Engineer: The target is an Fe-S oxidoreductase from Anaerobacillus, with this sequence: MALNLRMDHKTKTWIKKKGNYLTIKTVRVAGCCVGRPIDLLTKVGKPNELKMFHQISLDDITVYVQKGVNFKNDQITLNLFGIGLFKIITAEATSRF

The starting binder is a nanobody of 118 residues: QVQLQESGGGLVQPGGSLRLSCAASGSTSSIVTTGWYRQVPGKERELVATIDGDGNTNFADSARGRFTISRGNAKNTVYLQMNNLKPEDTAVYYCWSILRGPWNRNTWGQGTQVTVSS

Predicted starting complex, target first:
Amino acid sequence: MALNLRMDHKTKTWIKKKGNYLTIKTVRVAGCCVGRPIDLLTKVGKPNELKMFHQISLDDITVYVQKGVNFKNDQITLNLFGIGLFKIITAEATSRF
Amino acid sequence: QVQLQESGGGLVQPGGSLRLSCAASGSTSSIVTTGWYRQVPGKERELVATIDGDGNTNFADSARGRFTISRGNAKNTVYLQMNNLKPEDTAVYYCWSILRGPWNRNTWGQGTQVTVSS
């Protein structure tokens, strides 16, 4: 397992509430700008094709991360944000080369 | 999708002020939160401030009392007013938004440099 997945307790708790699975994939990064933030997509649940994803277990949570993407420090950080009645998990990372 | 464009960065003396702007274009109705992160080279990005669709704001401790965040009249532009700037505020500032959809997503601007130096 090469990826470092970071999140706080409230984020873990919310993922568990939603069924213990999270899928993360990338949008293709426009060309250059090493070291800038990467746009990541998140969805509660498992992906359709498991073989296209790394599987990372953290406590009781399983996170699927799209293969073939290079992140600085091999790190992804998950955050929980709320808007009124809704909460959203976001994923952030930094491009490597 | 949504594109974010920052402006307003630059060189300023300690104690000075800058106003950063973030203009959103595209499918902006999907935006649920907009905010600012900053990054010093070699360090992790840190959240600076957020504003949600209801106008609720949050600030990092490092920004408390010095920075404000607001939305423009058309709600597609978000401003970060930075007052009493210190050398420690030197960083690349990224506008950032959370988008809701079949997949939830962060989206990031390209960044604008703020340098606080005498």

How does it sit on the target?

Analyst: Every structure and binding effect here is a computed prediction, and nothing is measured. Numbering runs sequentially along each chain, without an antibody scheme.

The binder's CDR3 loop lies along a target strand, with Asn104 and Asn106 making backbone hydrogen bonds to target Thr42 and Leu40. Binder Trp103 rests on target Thr23, Lys25, Leu41, Thr42 and Lys43, and binder Arg105 forms a salt bridge with target Asp39. Binder Trp96, Ile98 and Arg100 cover a largely hydrophobic target patch made of Phe81, Ile88 and Thr90. In the binder's framework, Glu44 pairs with target Arg6, while Arg45, Tyr94 and Trp108 gather around target Pro37.

Engineer: What does the binder mutation L99Q do?

Analyst: It is predicted to boost binding, so this mutant becomes the incumbent, the design that further mutations build on. Neither leucine nor glutamine at this CDR3 position keeps in touch with the target. The backbone of binder Trp108 gains a hydrogen bond to target Arg36, so the effect may be indirect.

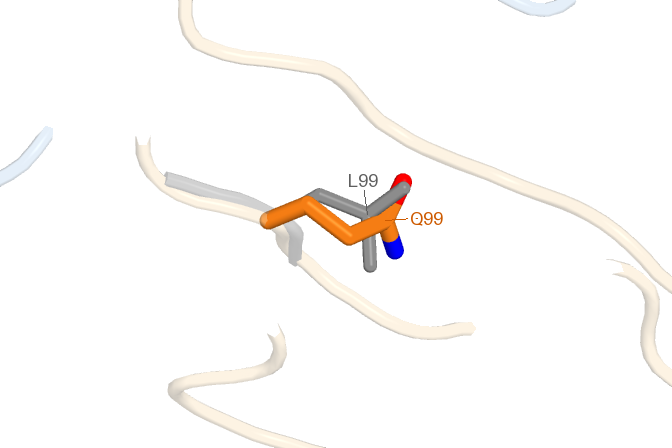
L99Q, with the old side chain in gray and the new in orange; target residues, blue in close-ups, are too distant to appear. Throughout, dashed lines are the polar contacts of just the one model drawn; a bond that most other predictions lack is treated as absent in the text.

Engineer: With Gln99 in place, what about T107I?

Analyst: Predicted binding is about the same, and the incumbent stays. Threonine and isoleucine both only graze target Asp39, which suggests that the hydroxyl at this CDR3 position adds little.

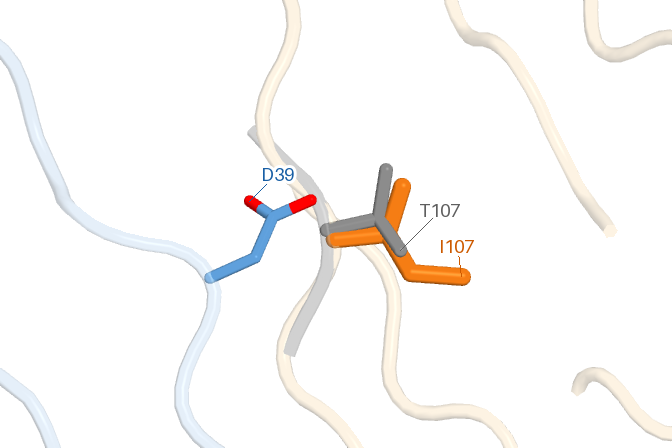
T107I beside target Asp39.

Engineer: And P102L, in the same loop?

Analyst: The mutant ranks level with the incumbent and is set aside. Leucine, like proline, just brushes target Lys43. Binder Arg45 picks up a contact with target Glu92, without evident benefit.

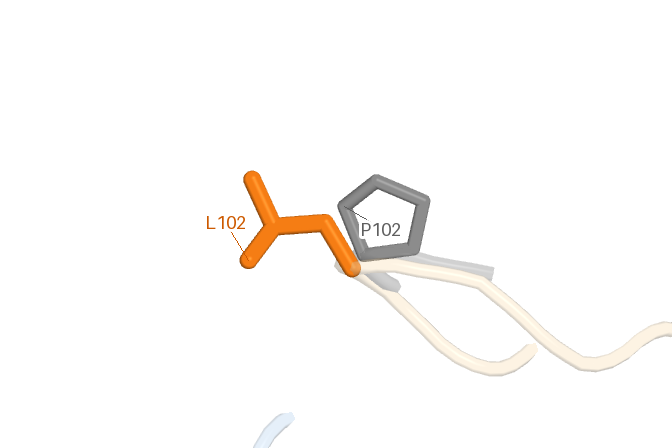
P102L, with no target residue near enough to draw.

Engineer: How does R105Y fare?

Analyst: It ranks worse. Tyrosine keeps this CDR3 residue against target Leu41, but it has no positive charge to pair with target Asp39. The lost salt bridge may contribute, though one replacement cannot separate that from the effect of adding a bulky ring.

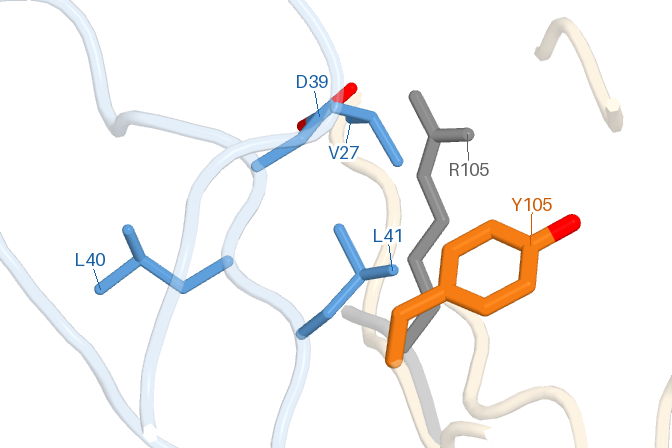
R105Y with target Val27, Asp39, Leu40 and Leu41.

Engineer: What happens next door with N106S?

Analyst: That is a predicted gain, making L99Q/N106S the incumbent. Serine retains the backbone pairing with target Leu40 and gives up asparagine's hydrogen bond to the backbone of target Ala91. My inference is that a smaller side chain fits more easily where the two backbones run together.

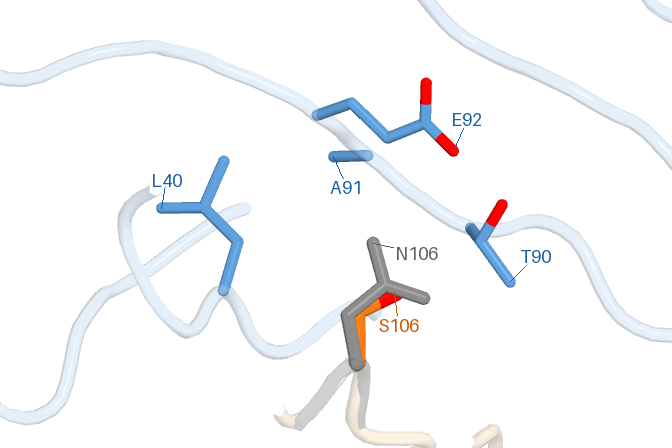
N106S with target Leu40, Thr90, Ala91 and Glu92.

Engineer: How does W103Y compare with that incumbent?

Analyst: It is effectively a tie, so tryptophan stays. Tyrosine in this CDR3 position lies against the same target residues: Thr23, Lys25, Leu41, Thr42 and Lys43. Either flat ring seems able to cover the leucine and the carbon-rich parts of the lysines and threonines.

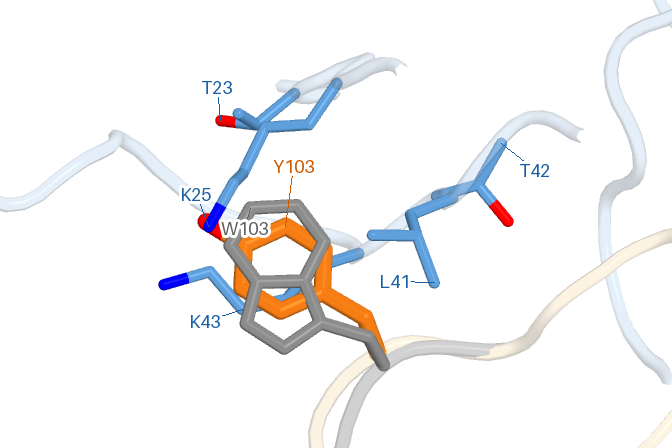
W103Y against target Thr23, Lys25, Leu41, Thr42 and Lys43.

Engineer: What about W96D, at the start of CDR3?

Analyst: Predicted binding hardly changes, and the mutation is not kept. Tryptophan leans on target Phe81, whereas aspartate makes no lasting contact with the target. That aromatic contact appears dispensable in this design.

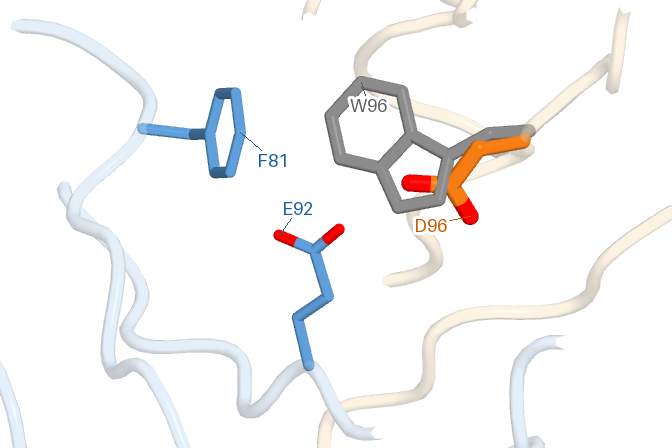
W96D with target Phe81 and Glu92.

Engineer: What does N104M do?

Analyst: It brings a large predicted loss. Methionine preserves both the backbone bond to target Thr42 and the contact with target Ile88. Elsewhere in CDR3, however, Arg100 loses its hydrogen bond to the backbone of target Phe86 and its own contact with Ile88. Asparagine often stabilizes turns, so it may be holding the loop in a shape that methionine cannot support.

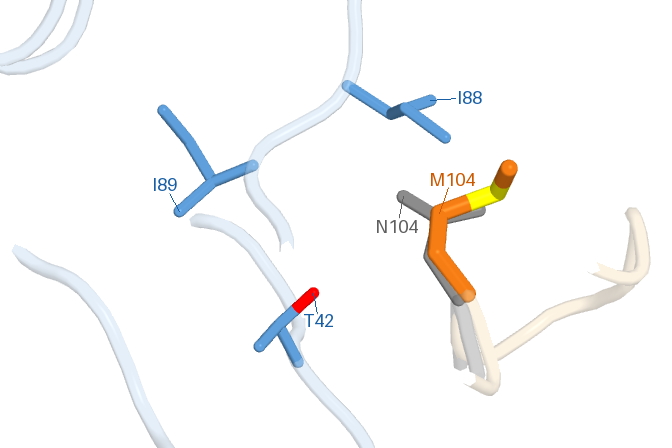
N104M with target Thr42, Ile88 and Ile89.

Engineer: And W103Q?

Analyst: Predicted binding is far weaker. Tryptophan spans the target surface from Thr23 and Lys25 across to Leu41, Thr42 and Lys43, but with glutamine the binder cannot be placed reliably, so its contacts are unknown. Since tyrosine is tolerated, an aromatic face is probably what this site needs.

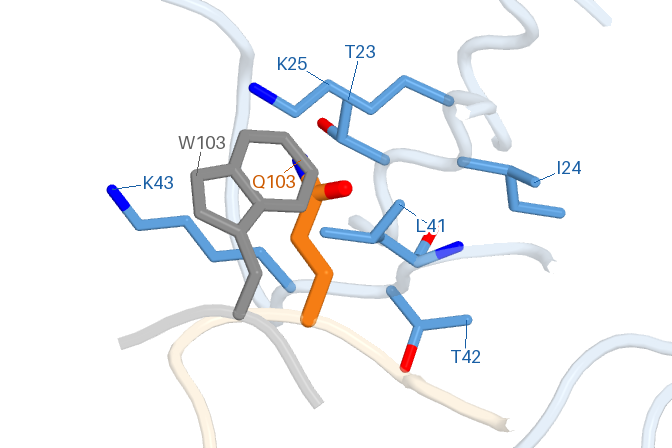
W103Q laid onto the incumbent's pose, with target Thr23, Ile24, Lys25, Leu41, Thr42 and Lys43.

Engineer: How does S106L come out?

Analyst: It is predicted to diminish binding. The backbone bond to target Leu40 survives, and leucine adds contacts with target Thr90 and Glu92. Meanwhile binder Trp108 no longer rests against target Asp39 and Glu92. The added bulk plausibly disturbs the fit of its neighbors.

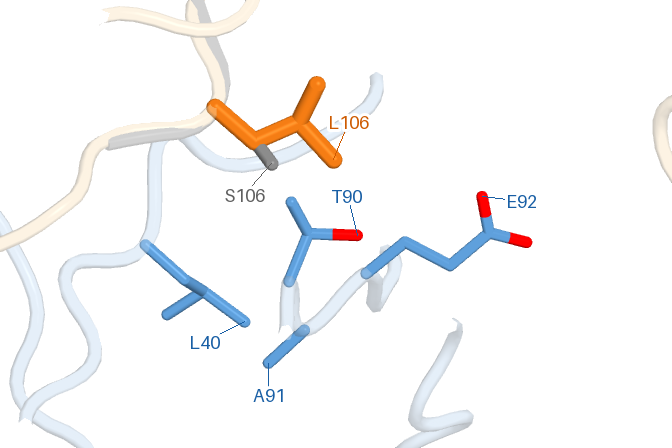
S106L with target Leu40, Thr90, Ala91 and Glu92.

Engineer: What is the result for R105V?

Analyst: It ranks about even, and the incumbent keeps arginine. Valine still touches target Leu41 but lacks the contact with Val27 and the salt bridge with Asp39. Binder Arg45 also loses its hydrogen bond to the backbone of target Ala93, and binder Trp108 its packing against Asp39. So the salt bridge does not look essential, and its loss alone cannot explain the tyrosine result.

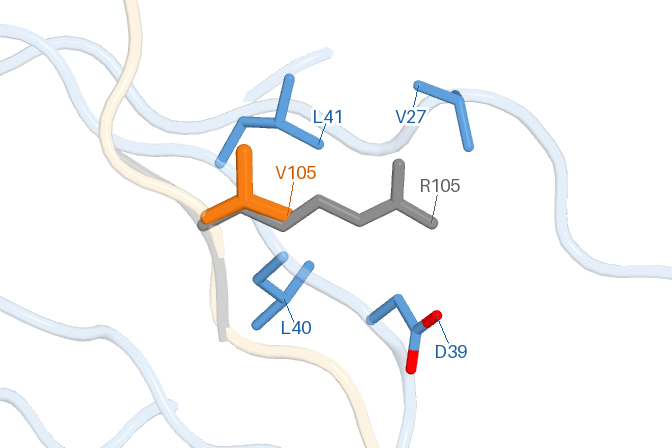
R105V with target Val27, Asp39, Leu40 and Leu41.

Engineer: And R105N at the same position?

Analyst: This mutant ranks worse. Like valine, asparagine keeps target Leu41 and loses Val27 and Asp39, so those contacts do not explain the difference. Perhaps compact, hydrophobic, beta-branched valine suits this extended stretch well enough to offset the missing charge, while polar asparagine and bulky tyrosine do not.

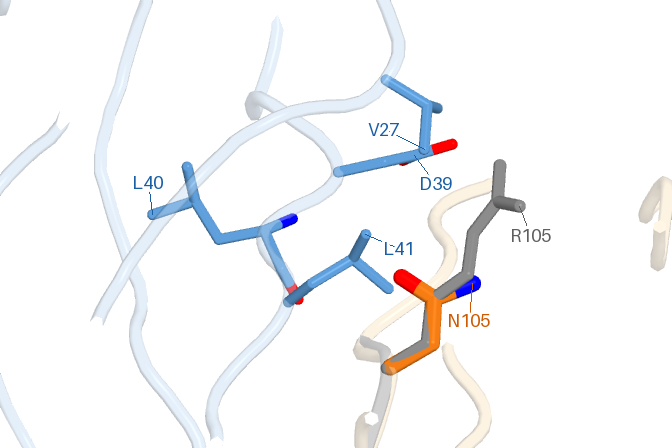
R105N with target Val27, Asp39, Leu40 and Leu41.

Engineer: What does R100K change?

Analyst: Very little in predicted binding, so the incumbent stands. Lysine maintains this CDR3 residue's contact with target Ile88, but it neither lies against target Phe86 nor bonds to its backbone as arginine does. Binder Trp108 also loses its packing against target Asp39. The Phe86 interactions seem to count for little, which suggests that N104M costs more than that one hydrogen bond.

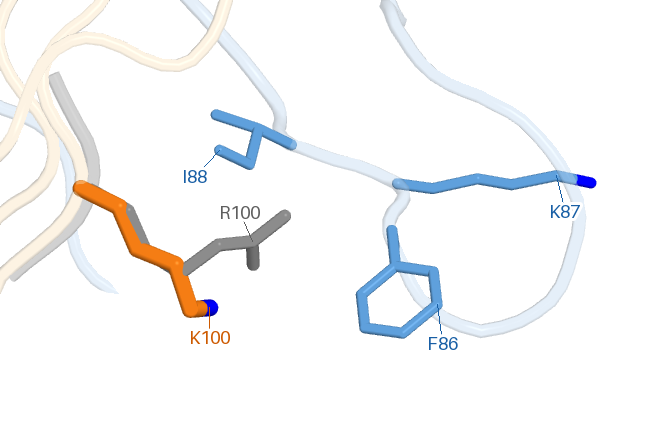
R100K with target Phe86, Lys87 and Ile88.

Engineer: Over in CDR1, how does T33I fare?

Analyst: Predicted binding is stronger, and T33I/L99Q/N106S becomes the incumbent. Threonine has no persistent contact with the target, whereas isoleucine reaches target Phe81 and Ile83, and binder Val32 now meets Ile83 too. Binder Gln110 gains a hydrogen bond to target Arg36, while binder Arg100 loses its bond to the backbone of target Phe86. The likeliest reason for the gain is that nonpolar side chains now cover more of the hydrophobic patch.

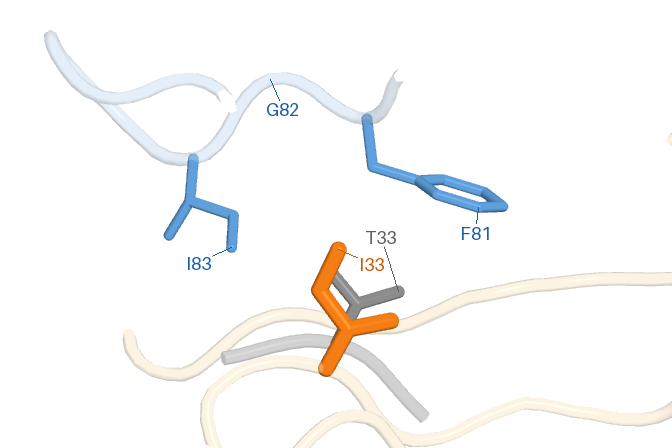
T33I with target Phe81, Gly82 and Ile83.

Engineer: On that background, what about S106E?

Analyst: It ranks far worse. Glutamate keeps the backbone pairing with target Leu40 and both touches and hydrogen-bonds to target Thr90, while binder Gln110 loses a hydrogen bond to target Arg36. A long side chain may crowd this site, and partly burying a negative charge near target Glu92 could add to the cost.

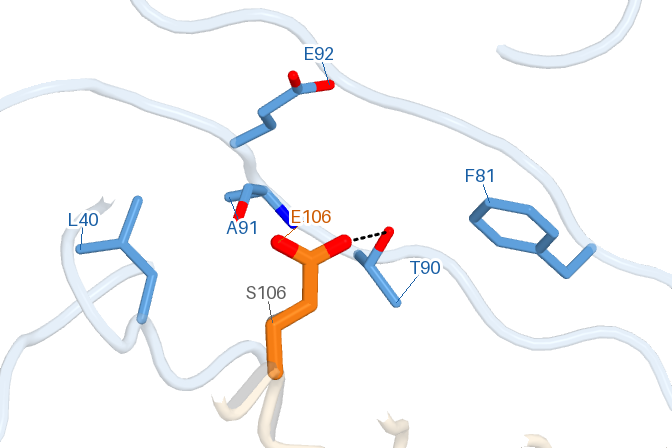
S106E with target Leu40, Phe81, Thr90, Ala91 and Glu92.

Engineer: What happens with I33K?

Analyst: That is a predicted loss. Lysine still reaches target Phe81, but both it and binder Val32 are out of contact with target Ile83. Binder Arg100 and Ser106 gain hydrogen bonds to the target backbone at Phe86 and Ala91, respectively. These apparently do not compensate for putting a charged residue in place of a hydrophobic one on a nonpolar surface.

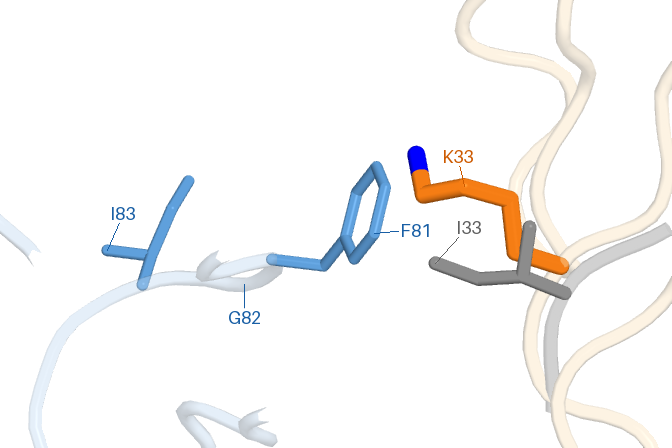
I33K with target Phe81, Gly82 and Ile83.

Engineer: And S106Q?

Analyst: It is predicted to diminish binding sharply. Glutamine retains the backbone bond to target Leu40, adding contact with Thr90 and a hydrogen bond to the backbone of Ala91. But binder Ile33 comes off target Phe81, and binder Gln110 loses a hydrogen bond to target Arg36. Glutamine is neutral, so charge cannot be the whole problem here. Asparagine, leucine, glutamate and glutamine all trail serine, which points to size.

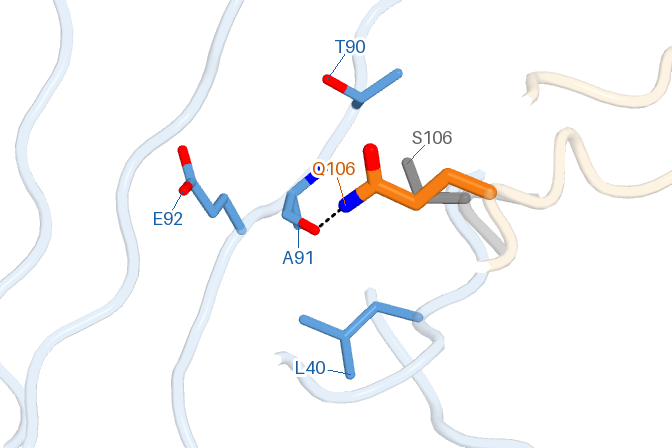
S106Q with target Leu40, Thr90, Ala91 and Glu92.

Engineer: How does P102E do?

Analyst: Predicted binding is essentially unchanged, and proline stays. Glutamate turns a glancing contact with target Lys43 into a salt bridge, while binder Gln110 loses a hydrogen bond to target Arg36. With leucine also making no difference, this position probably sits at the rim, where water competes for charged groups.

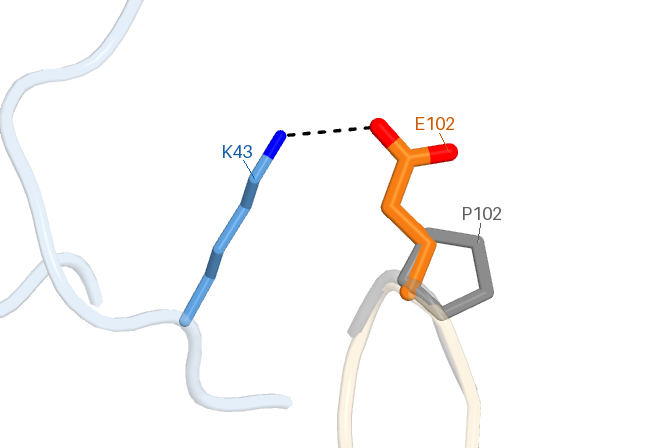
P102E beside target Lys43.

Engineer: Which design comes out best overall?

Analyst: T33I/L99Q/N106S, which ranks far better than the start and has a confidently predicted interface. Its sequence is: QVQLQESGGGLVQPGGSLRLSCAASGSTSSIVITGWYRQVPGKERELVATIDGDGNTNFADSARGRFTISRGNAKNTVYLQMNNLKPEDTAVYYCWSIQRGPWNRSTWGQGTQVTVSS

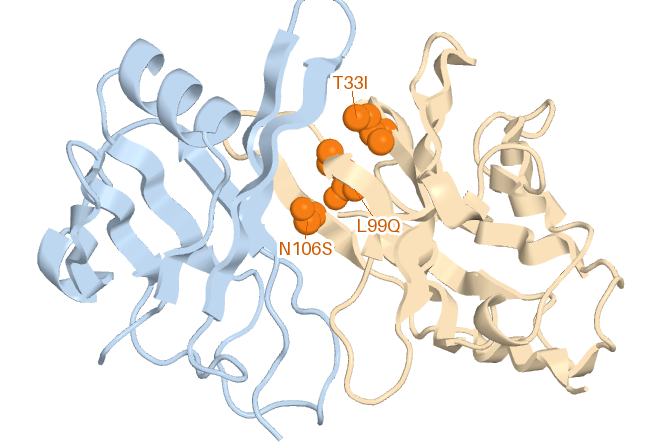
The whole final complex, with the target in pale blue, the binder in pale orange and the side chains of T33I/L99Q/N106S as orange spheres.

Engineer: So what does this target want from a binder?

Analyst: The predictions favor a CDR3 that pairs its backbone with target Leu40 and Thr42. Along that stretch of the binder, they favor an aromatic ring at 103, asparagine over methionine at 104, arginine or valine at 105, and a small serine at 106. They also favor hydrophobic isoleucine at binder position 33, facing target Phe81 and Ile83, and glutamine over leucine at 99, for reasons that remain unclear. Binder Ile98 and the framework contacts around target Pro37 are present in both the starting and final designs, but no mutant tests them.

The changes to avoid, by these predictions, are losing the ring at 103, methionine at 104, tyrosine or asparagine at 105, larger side chains at 106 and lysine at 33. Binder positions 96, 100, 102 and 107 tolerate the replacements tried without benefiting. Overall, predicted binding seems to depend more on good fit and hydrophobic coverage than on extra hydrogen bonds or salt bridges.